User: My target is a CopG family transcriptional regulator from Bacillus. Where does my 68-residue minibinder sit on it?

Target: MVEETVLKNNRVNLSLTNRQDSNLKRLAISINMKPSSLAVSLLDRGMYDKKMIKELEQERHIYSTQMIVSKGGGNKKINRVNLSLTDKQFMNLKRLSIKLNIRHTKLAALIIEKCLSNVQLINDLQNEYCTQKAYRIVPINKNGELTFTLIGRDDL

Starting binder: DLIETLEDMAVDLQLEIQDKGLQIDKEKVAAAFLKYKRETKPDDDPEEVIEEFREILKEILEEAEASQ

Here is the predicted structure of the unmutated complex.
């Protein structure tokens, strides 16, 4: 009776590259959220994004193991993010995991990665939710890698 | 690369300040970073700039904690 509560009993642990972790932190602080809470929000949004799920379905052969050839190098995913999901969120993730034949932790990471690569989404989040008066986050492509950069509002 | 290092330092401090509920001091950190981003020149010594910026961030945090 006291609370509230939609329980978030389901833990999913993800690993992010340094760039993804940095971008997540920068975006989270600009909209006054904890990075882990933002990651859950992005995952939840992505699970209901029909276009994104269709893209993952079309690409699933790449993610299901056969096409994941260990190719040394590349961006190392060393930054852990622990997601706390409601039963509903976790159930949806597992249903999609089965539909797409992608392990649920990998699927969660893929959905979040696609959200963090979506320039329009990042700009929409800044326009609607940015709480910072002096700056906003601007996604900028540097050498093929999307970097979320703090830009002073006076600098446009 | 130096600017990105300063940016990461600022964001890390902003996250710490946010956890303590000090909204005004988050803006001070952002302002400090933006000043350094604008004024830092290519031939500045990165180690000196980083250390100078670290001291400024430290002062901001100390003032925020003292005002609690």
């Amino acid at each position: 009776m006291v609370e509230e509560t939609v329980l978030k009993n389901n833990r999913v642990n993800l690993s992010l590259t340094n760039r993804q972790d940095s971008n997540l932190k920068r975006l989270a602080i600009s909209i006054n959220m904890k990075p882990s809470s933002l990651a859950v929000s992005l995952l939840d949004r992505g699970m209901y994004d029909k276009k994104m799920i269709k893209e993952l379905e079309q690409e699933r052969h790449i993610y299901s193991t056969q096409m994941i050839v260990s190719k040394g190098g590349g961006n190392k995913k060393i930054n852990r993010v622990n997601l706390s999901l409601t039963d509903k969120q976790f159930m949806n993730l597992k249903r999609l995991s089965i539909k797409l034949n992608i392990r649920h932790t990998k699927l969660a990471a893929l959905i979040i990665e696609k959200c963090l690569s979506n320039v329009q989404l990042i700009n929409d989040l800044q326009n609607e939710y940015c709480t910072q008066k002096a700056y906003r986050i601007v996604p900028i492509n540097k050498n093929g890698e999307l970097t979320f950069t703090l830009i002073g509002r006076d600098d446009l | 690369d130096l600017i990105e290092t300063l940016e990461d330092m600022a964001v890390d401090l902003q996250l710490e300040i946010q956890d303590k509920g000090l909204q005004i001091d988050k803006e001070k950190v952002a302002a400090a970073f933006l000043k350094y981003k604008r004024e830092t020149k290519p031939d500045d010594d990165p180690e000196e700039v980083i250390e100078e910026f670290r001291e400024i961030l430290k002062e901001i945090l100390e003032e925020a904690e003292a005002s609690q």

Model: The site combines a helical stretch of the target, including R19, K25, R26 and I29, with strand residues such as Y135 and L150 and nearby loops. The binder's first helix lies mainly along the helical stretch, while its second reaches the strands. All structures and outcomes here are computed predictions, and none comes from an experiment.

User: What does I17→L/Y36→M do to the binder in the first round?

Model: The pair is predicted to be beneficial, and this design becomes the incumbent, the one that further substitutions build on. Neither position 17 in the first helix nor 36 in the second holds a lasting target contact, before or after. Binder K26 gains a hydrogen bond to the backbone of target I29, so the benefit may be indirect.

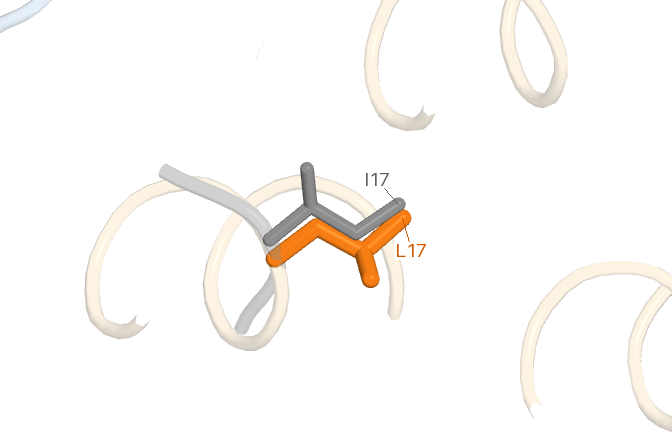
I17→L, with the old side chain gray and the new one orange; target residues, blue in close-ups, are too distant to appear. In every panel, a dashed line is a polar contact in that particular model; the text counts only contacts that most of the models share.

User: What about D12→W/K37→Y?

Model: Predicted binding is far weaker. In the incumbent, D12 forms a salt bridge with target K25, and K37 hydrogen-bonds to the backbone of target L150. Bulky aromatics may suit these polar roles poorly, but the variant cannot be placed reliably, and neither substitution can be singled out.

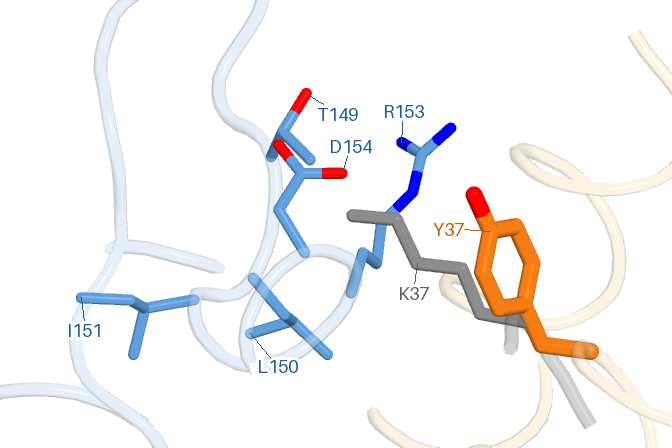
K37→Y beside target T149, L150, I151, R153 and D154.

User: And D1→Q/E27→F?

Model: This is a much poorer predicted binder. D1, at the binder's tip, pairs with target K142, while E27 in the second helix rests against target Q132. Both negative charges disappear, and with no dependable model of the new complex, what the replacements touch is unknown.

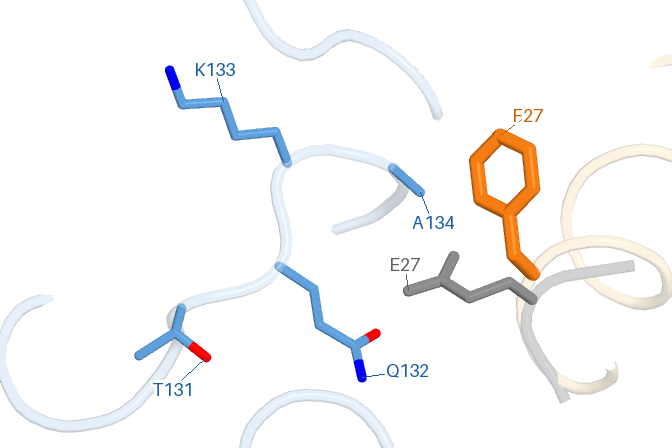
E27→F with target T131, Q132, K133 and A134.

User: How does E27→D/K37→F fare?

Model: The modelled interaction gets much weaker, and the binder's placement becomes uncertain. Aspartate keeps the charge beside target Q132 but shortens the reach, and a phenylalanine side chain cannot donate lysine's hydrogen bond to the target L150 backbone. Either change could be responsible.

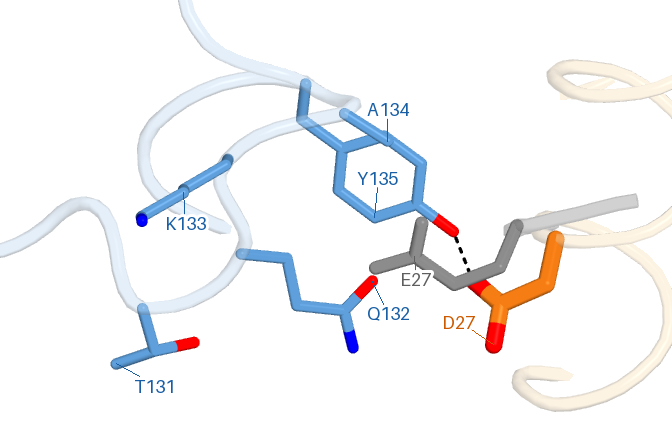
E27→D alongside target residues T131 through Y135.

User: What happens with Q23→L/A31→E?

Model: The variant is predicted to bind more tightly, so both second-helix substitutions are carried forward. Q23 grazes target N32, T131 and Q132, whereas leucine brushes only N32. E31 just reaches target A134, where alanine has no lasting contact. Meanwhile, target I29 gains packing from binder V11 and loses it from Q18. These small shifts do not clearly explain the gain.

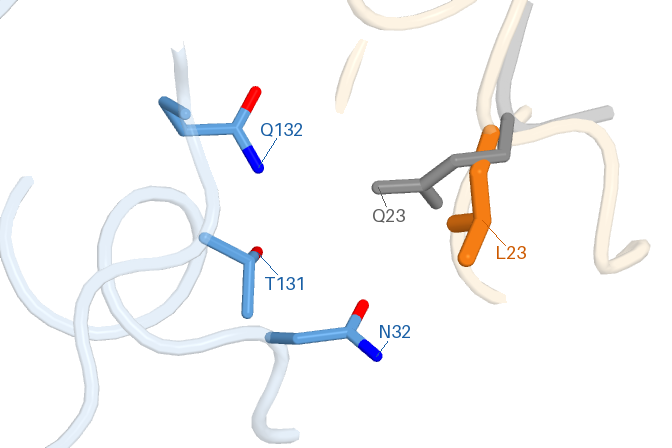
Q23→L near target N32, T131 and Q132.

User: On that incumbent, what does L15→T/F33→Y do?

Model: It is predicted to be neutral, and the incumbent stays. Binder L15 lies against target K25, I29 and P35; the smaller threonine keeps only I29. Tyrosine at 33 preserves the aromatic contact with target L150. Binder V11 loses target I29 and D12 loses its salt bridge, but a new hydrogen bond from binder Q14 to target Q132 may help compensate.

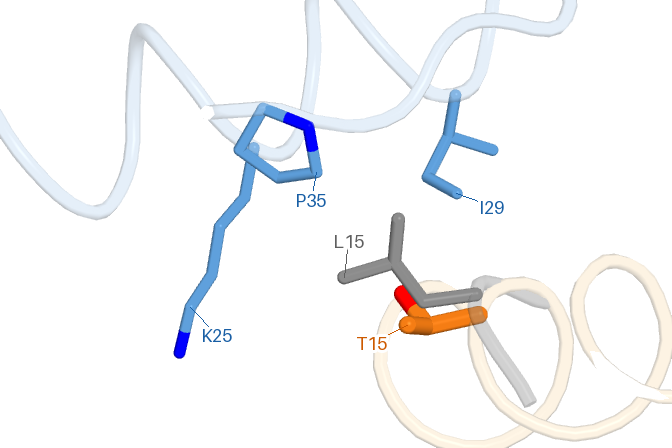
L15→T with target K25, I29 and P35.

User: How about A30→D/L34→M?

Model: That pair is predicted to be strongly deleterious. In the second helix, A30 sits against target Y135, and L34 against target A134 and G152. Burying a charge beside an aromatic ring could be costly, as could a more flexible side chain at 34, but there is no trustworthy arrangement to distinguish these ideas.

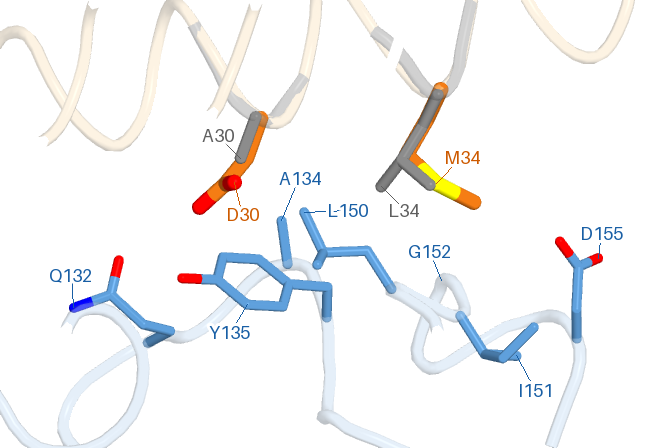
A30→D/L34→M laid onto the earlier design's pose, with target residues including A134, Y135, L150 and G152.

User: What comes of L15→F/E27→R?

Model: Predicted binding is much weaker, with no clear position for the binder. In this incumbent, E27 touches target K133 and hydrogen-bonds to the backbone of K133 and A134. Arginine reverses its charge and swaps acceptors for donors, while phenylalanine may crowd leucine's place among target K25, I29 and P35.

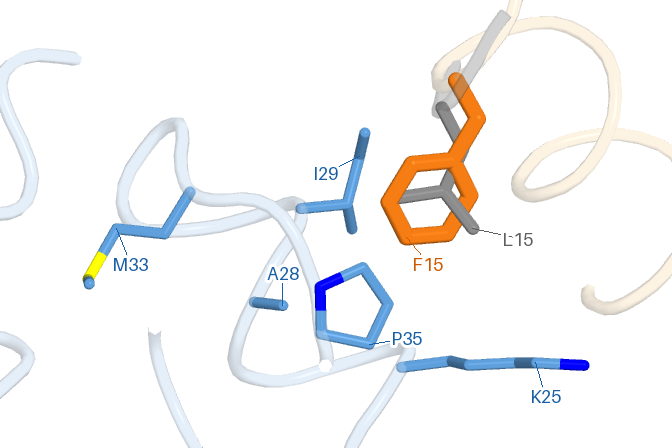
L15→F amid target K25, A28, I29, M33 and P35.

User: And K26→P alone?

Model: It is predicted to bind far more weakly. Binder K26 leans on target I29 and hydrogen-bonds to its backbone, whereas proline only skims target Q132. Binder Q18 also loses its contacts with target N32 and M33. Proline lacks a backbone amide hydrogen, so it may disturb the second helix as well.

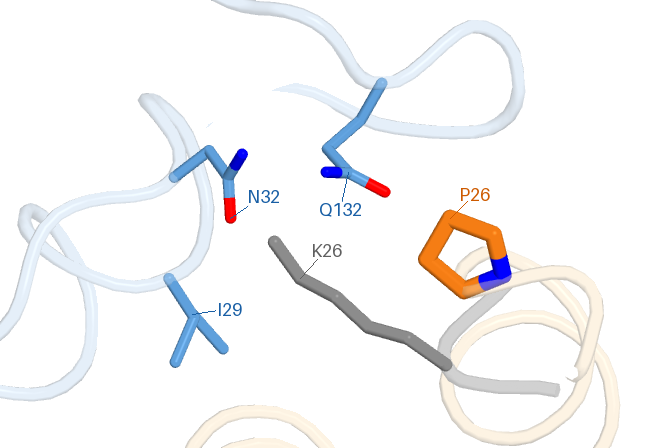
K26→P beside target I29, N32 and Q132.

User: What does a round with E7→D/E31→Q give?

Model: A much poorer predicted binder. E7 in the first helix forms a salt bridge with target R26, touches T149 and L150, and hydrogen-bonds to the L150 backbone. Aspartate retains only R26, suggesting it is too short to span both target regions. Binder position 31 still grazes target A134, but binder E27 and L34 lose their contacts with that residue, so the cause may extend beyond position 7.

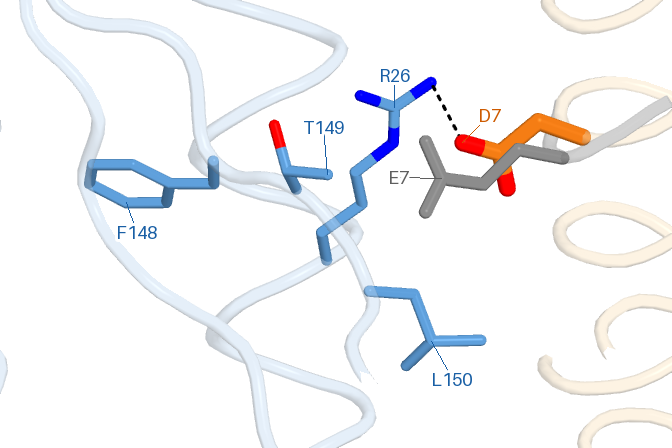
E7→D with target R26, F148, T149 and L150.

User: What is the effect of A30→L?

Model: The modelled interaction gets far weaker. Alanine touches only target Y135, while leucine also reaches A134 and L150. However, binder E27 loses its hydrogen bonds to the target K133 and A134 backbone and shifts to Y135, and binder F33 loses target L150. The added bulk seems to displace its neighbours' interactions.

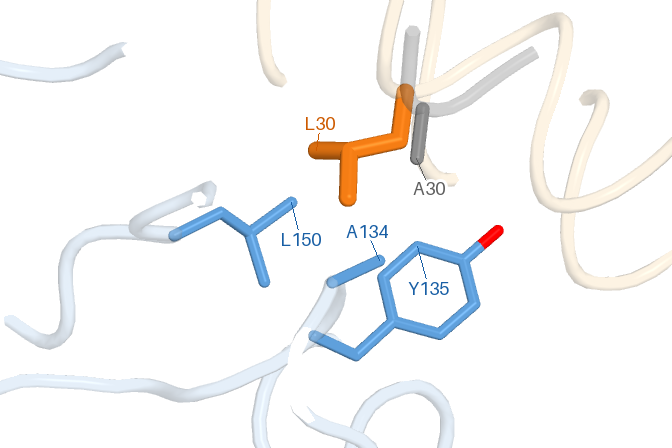
A30→L among target A134, Y135 and L150.

User: How does Q18→A/L34→Y compare?

Model: It is predicted to be highly deleterious, and no reliable complex emerges. Alanine cannot reproduce Q18's hydrogen bond to the target M33 backbone and offers target N32 less surface. Tyrosine may be too large for leucine's spot against target A134 and G152. Their separate effects are unresolved.

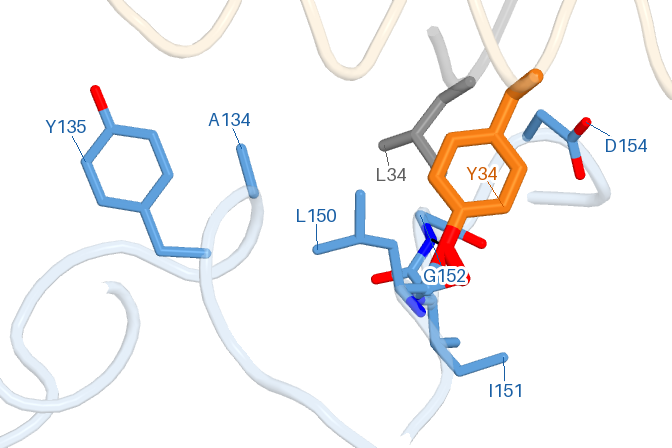
L34→Y with target residues including A134, Y135, L150 and G152.

User: And E27→D/E31→K?

Model: Predicted binding is far weaker. Binder D27 contacts target Y135 in place of glutamate's hydrogen bonds to the K133 and A134 backbone. K31 gives up the faint contact with target A134, which binder L34 also leaves. Side-chain length may matter at 27, although the charge reversal at 31 could contribute.

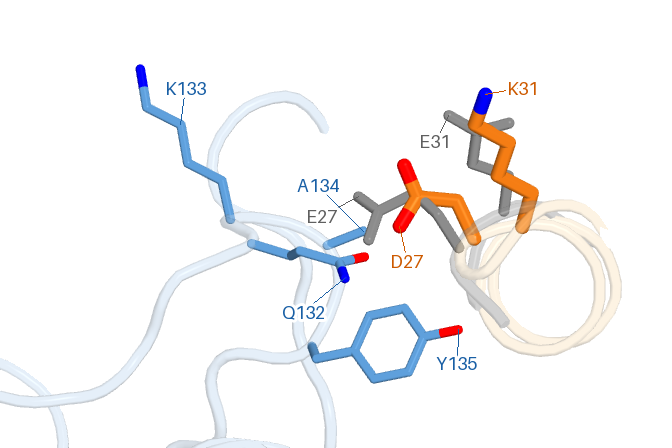
E27→D/E31→K near target Q132, K133, A134 and Y135.

User: What about L15→R?

Model: This variant is predicted to bind more weakly. Arginine keeps the contact with target I29 but loses leucine's packing against K25 and P35, and brings a positive charge close to that lysine. Binder D12 also loses its salt bridge. Repulsion plausibly matters, since uncharged threonine loses similar contacts within a neutral pair.

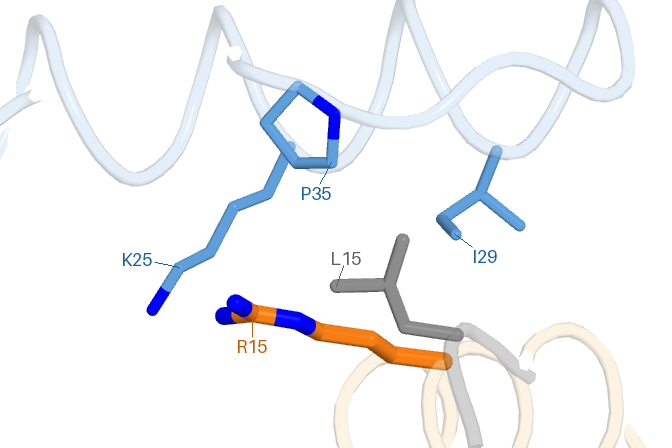
L15→R beside target K25, I29 and P35.

User: How does E27→K do by itself?

Model: It makes a far poorer predicted binder. Lysine touches and hydrogen-bonds to target Q132 instead of the K133 and A134 backbone, while binder V11 and D12 both lose target K25. This round isolates position 27 and suggests that glutamate helps seat the whole binder.

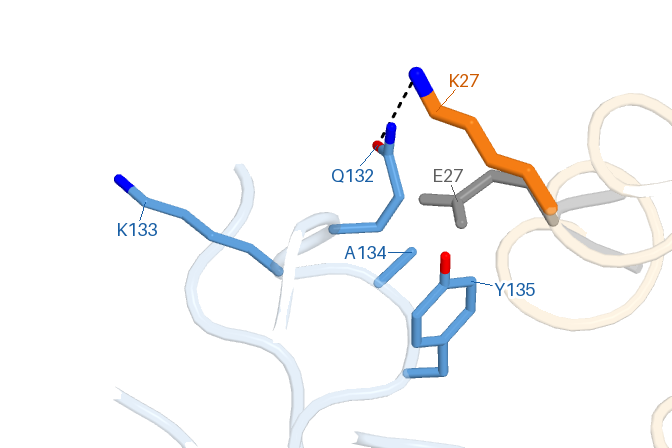
E27→K with target Q132, K133, A134 and Y135.

User: What follows from Q18→T/E27→H?

Model: The modelled interaction gets much weaker, leaving the binding geometry in doubt. Threonine may fall short of the target M33 backbone that glutamine reaches, and histidine lacks glutamate's carboxylate for target K133 and A134. Both explanations remain inferences.

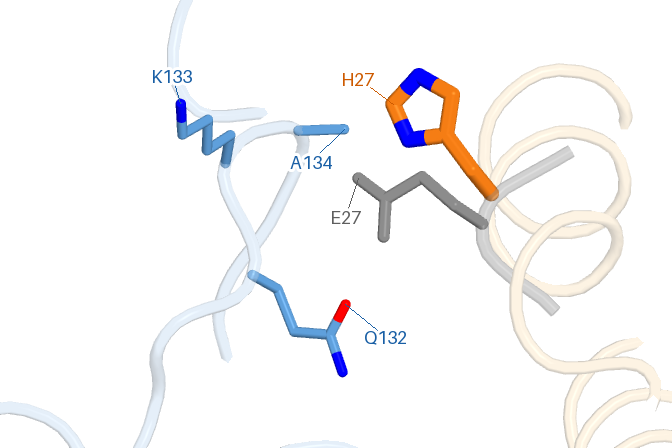
E27→H next to target Q132, K133 and A134.

User: And E16→K?

Model: Predicted binding is stronger, and this becomes the incumbent. Neither residue at this first-helix position contacts the target persistently. Binder D12 loses its salt bridge with target K25, and binder E27 its packing against target K133, so the contacts do not explain the improvement.

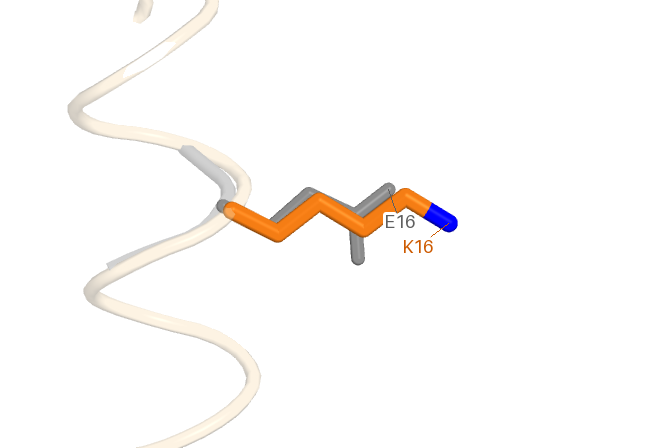
E16→K, with no target residue near enough to draw.

User: Which design is best overall?

Model: The one carrying E16→K/I17→L/Q23→L/A31→E/Y36→M. It is predicted to bind far more tightly than the start, with a confidently modelled interface. Of the substituted residues, only L23 makes a steady contact, against target N32.

Its sequence is: DLIETLEDMAVDLQLKLQDKGLLIDKEKVAEAFLKMKRETKPDDDPEEVIEEFREILKEILEEAEASQ

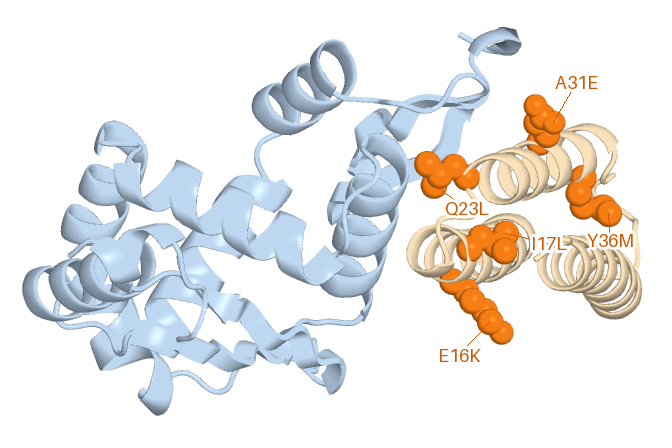
The whole final complex, with the target pale blue, the binder pale orange and side chains that differ from the start as orange spheres.

User: So what does this target want from a binder?

Model: The predictions favor acidic binder residues facing basic target ones: D1 with K142, E4 with R19, and E7 and D8 with R26, with glutamate at 7 long enough to reach the target L150 backbone too. The binder's D12 salt bridge appears dispensable. They favor nonpolar V11 and L15 around target I29, small A30 against target Y135, an aromatic at 33 against target L150, and L34 against target A134 and G152.

Long polar binder side chains supply hydrogen bonds: Q14 to target Y135, and Q18, K26 and K37 to the target backbone at M33, I29 and L150, respectively. Glutamate is also favored at binder position 27, although it shows no steady contact in the final model. Several of these preferences rest only on contacts or paired substitutions.

The single substitutions argue against arginine at 15, proline at 26, lysine at 27 and extra bulk at 30. Overall, the predictions favor preserving the central contacts and varying positions at the rim of the interface or away from it.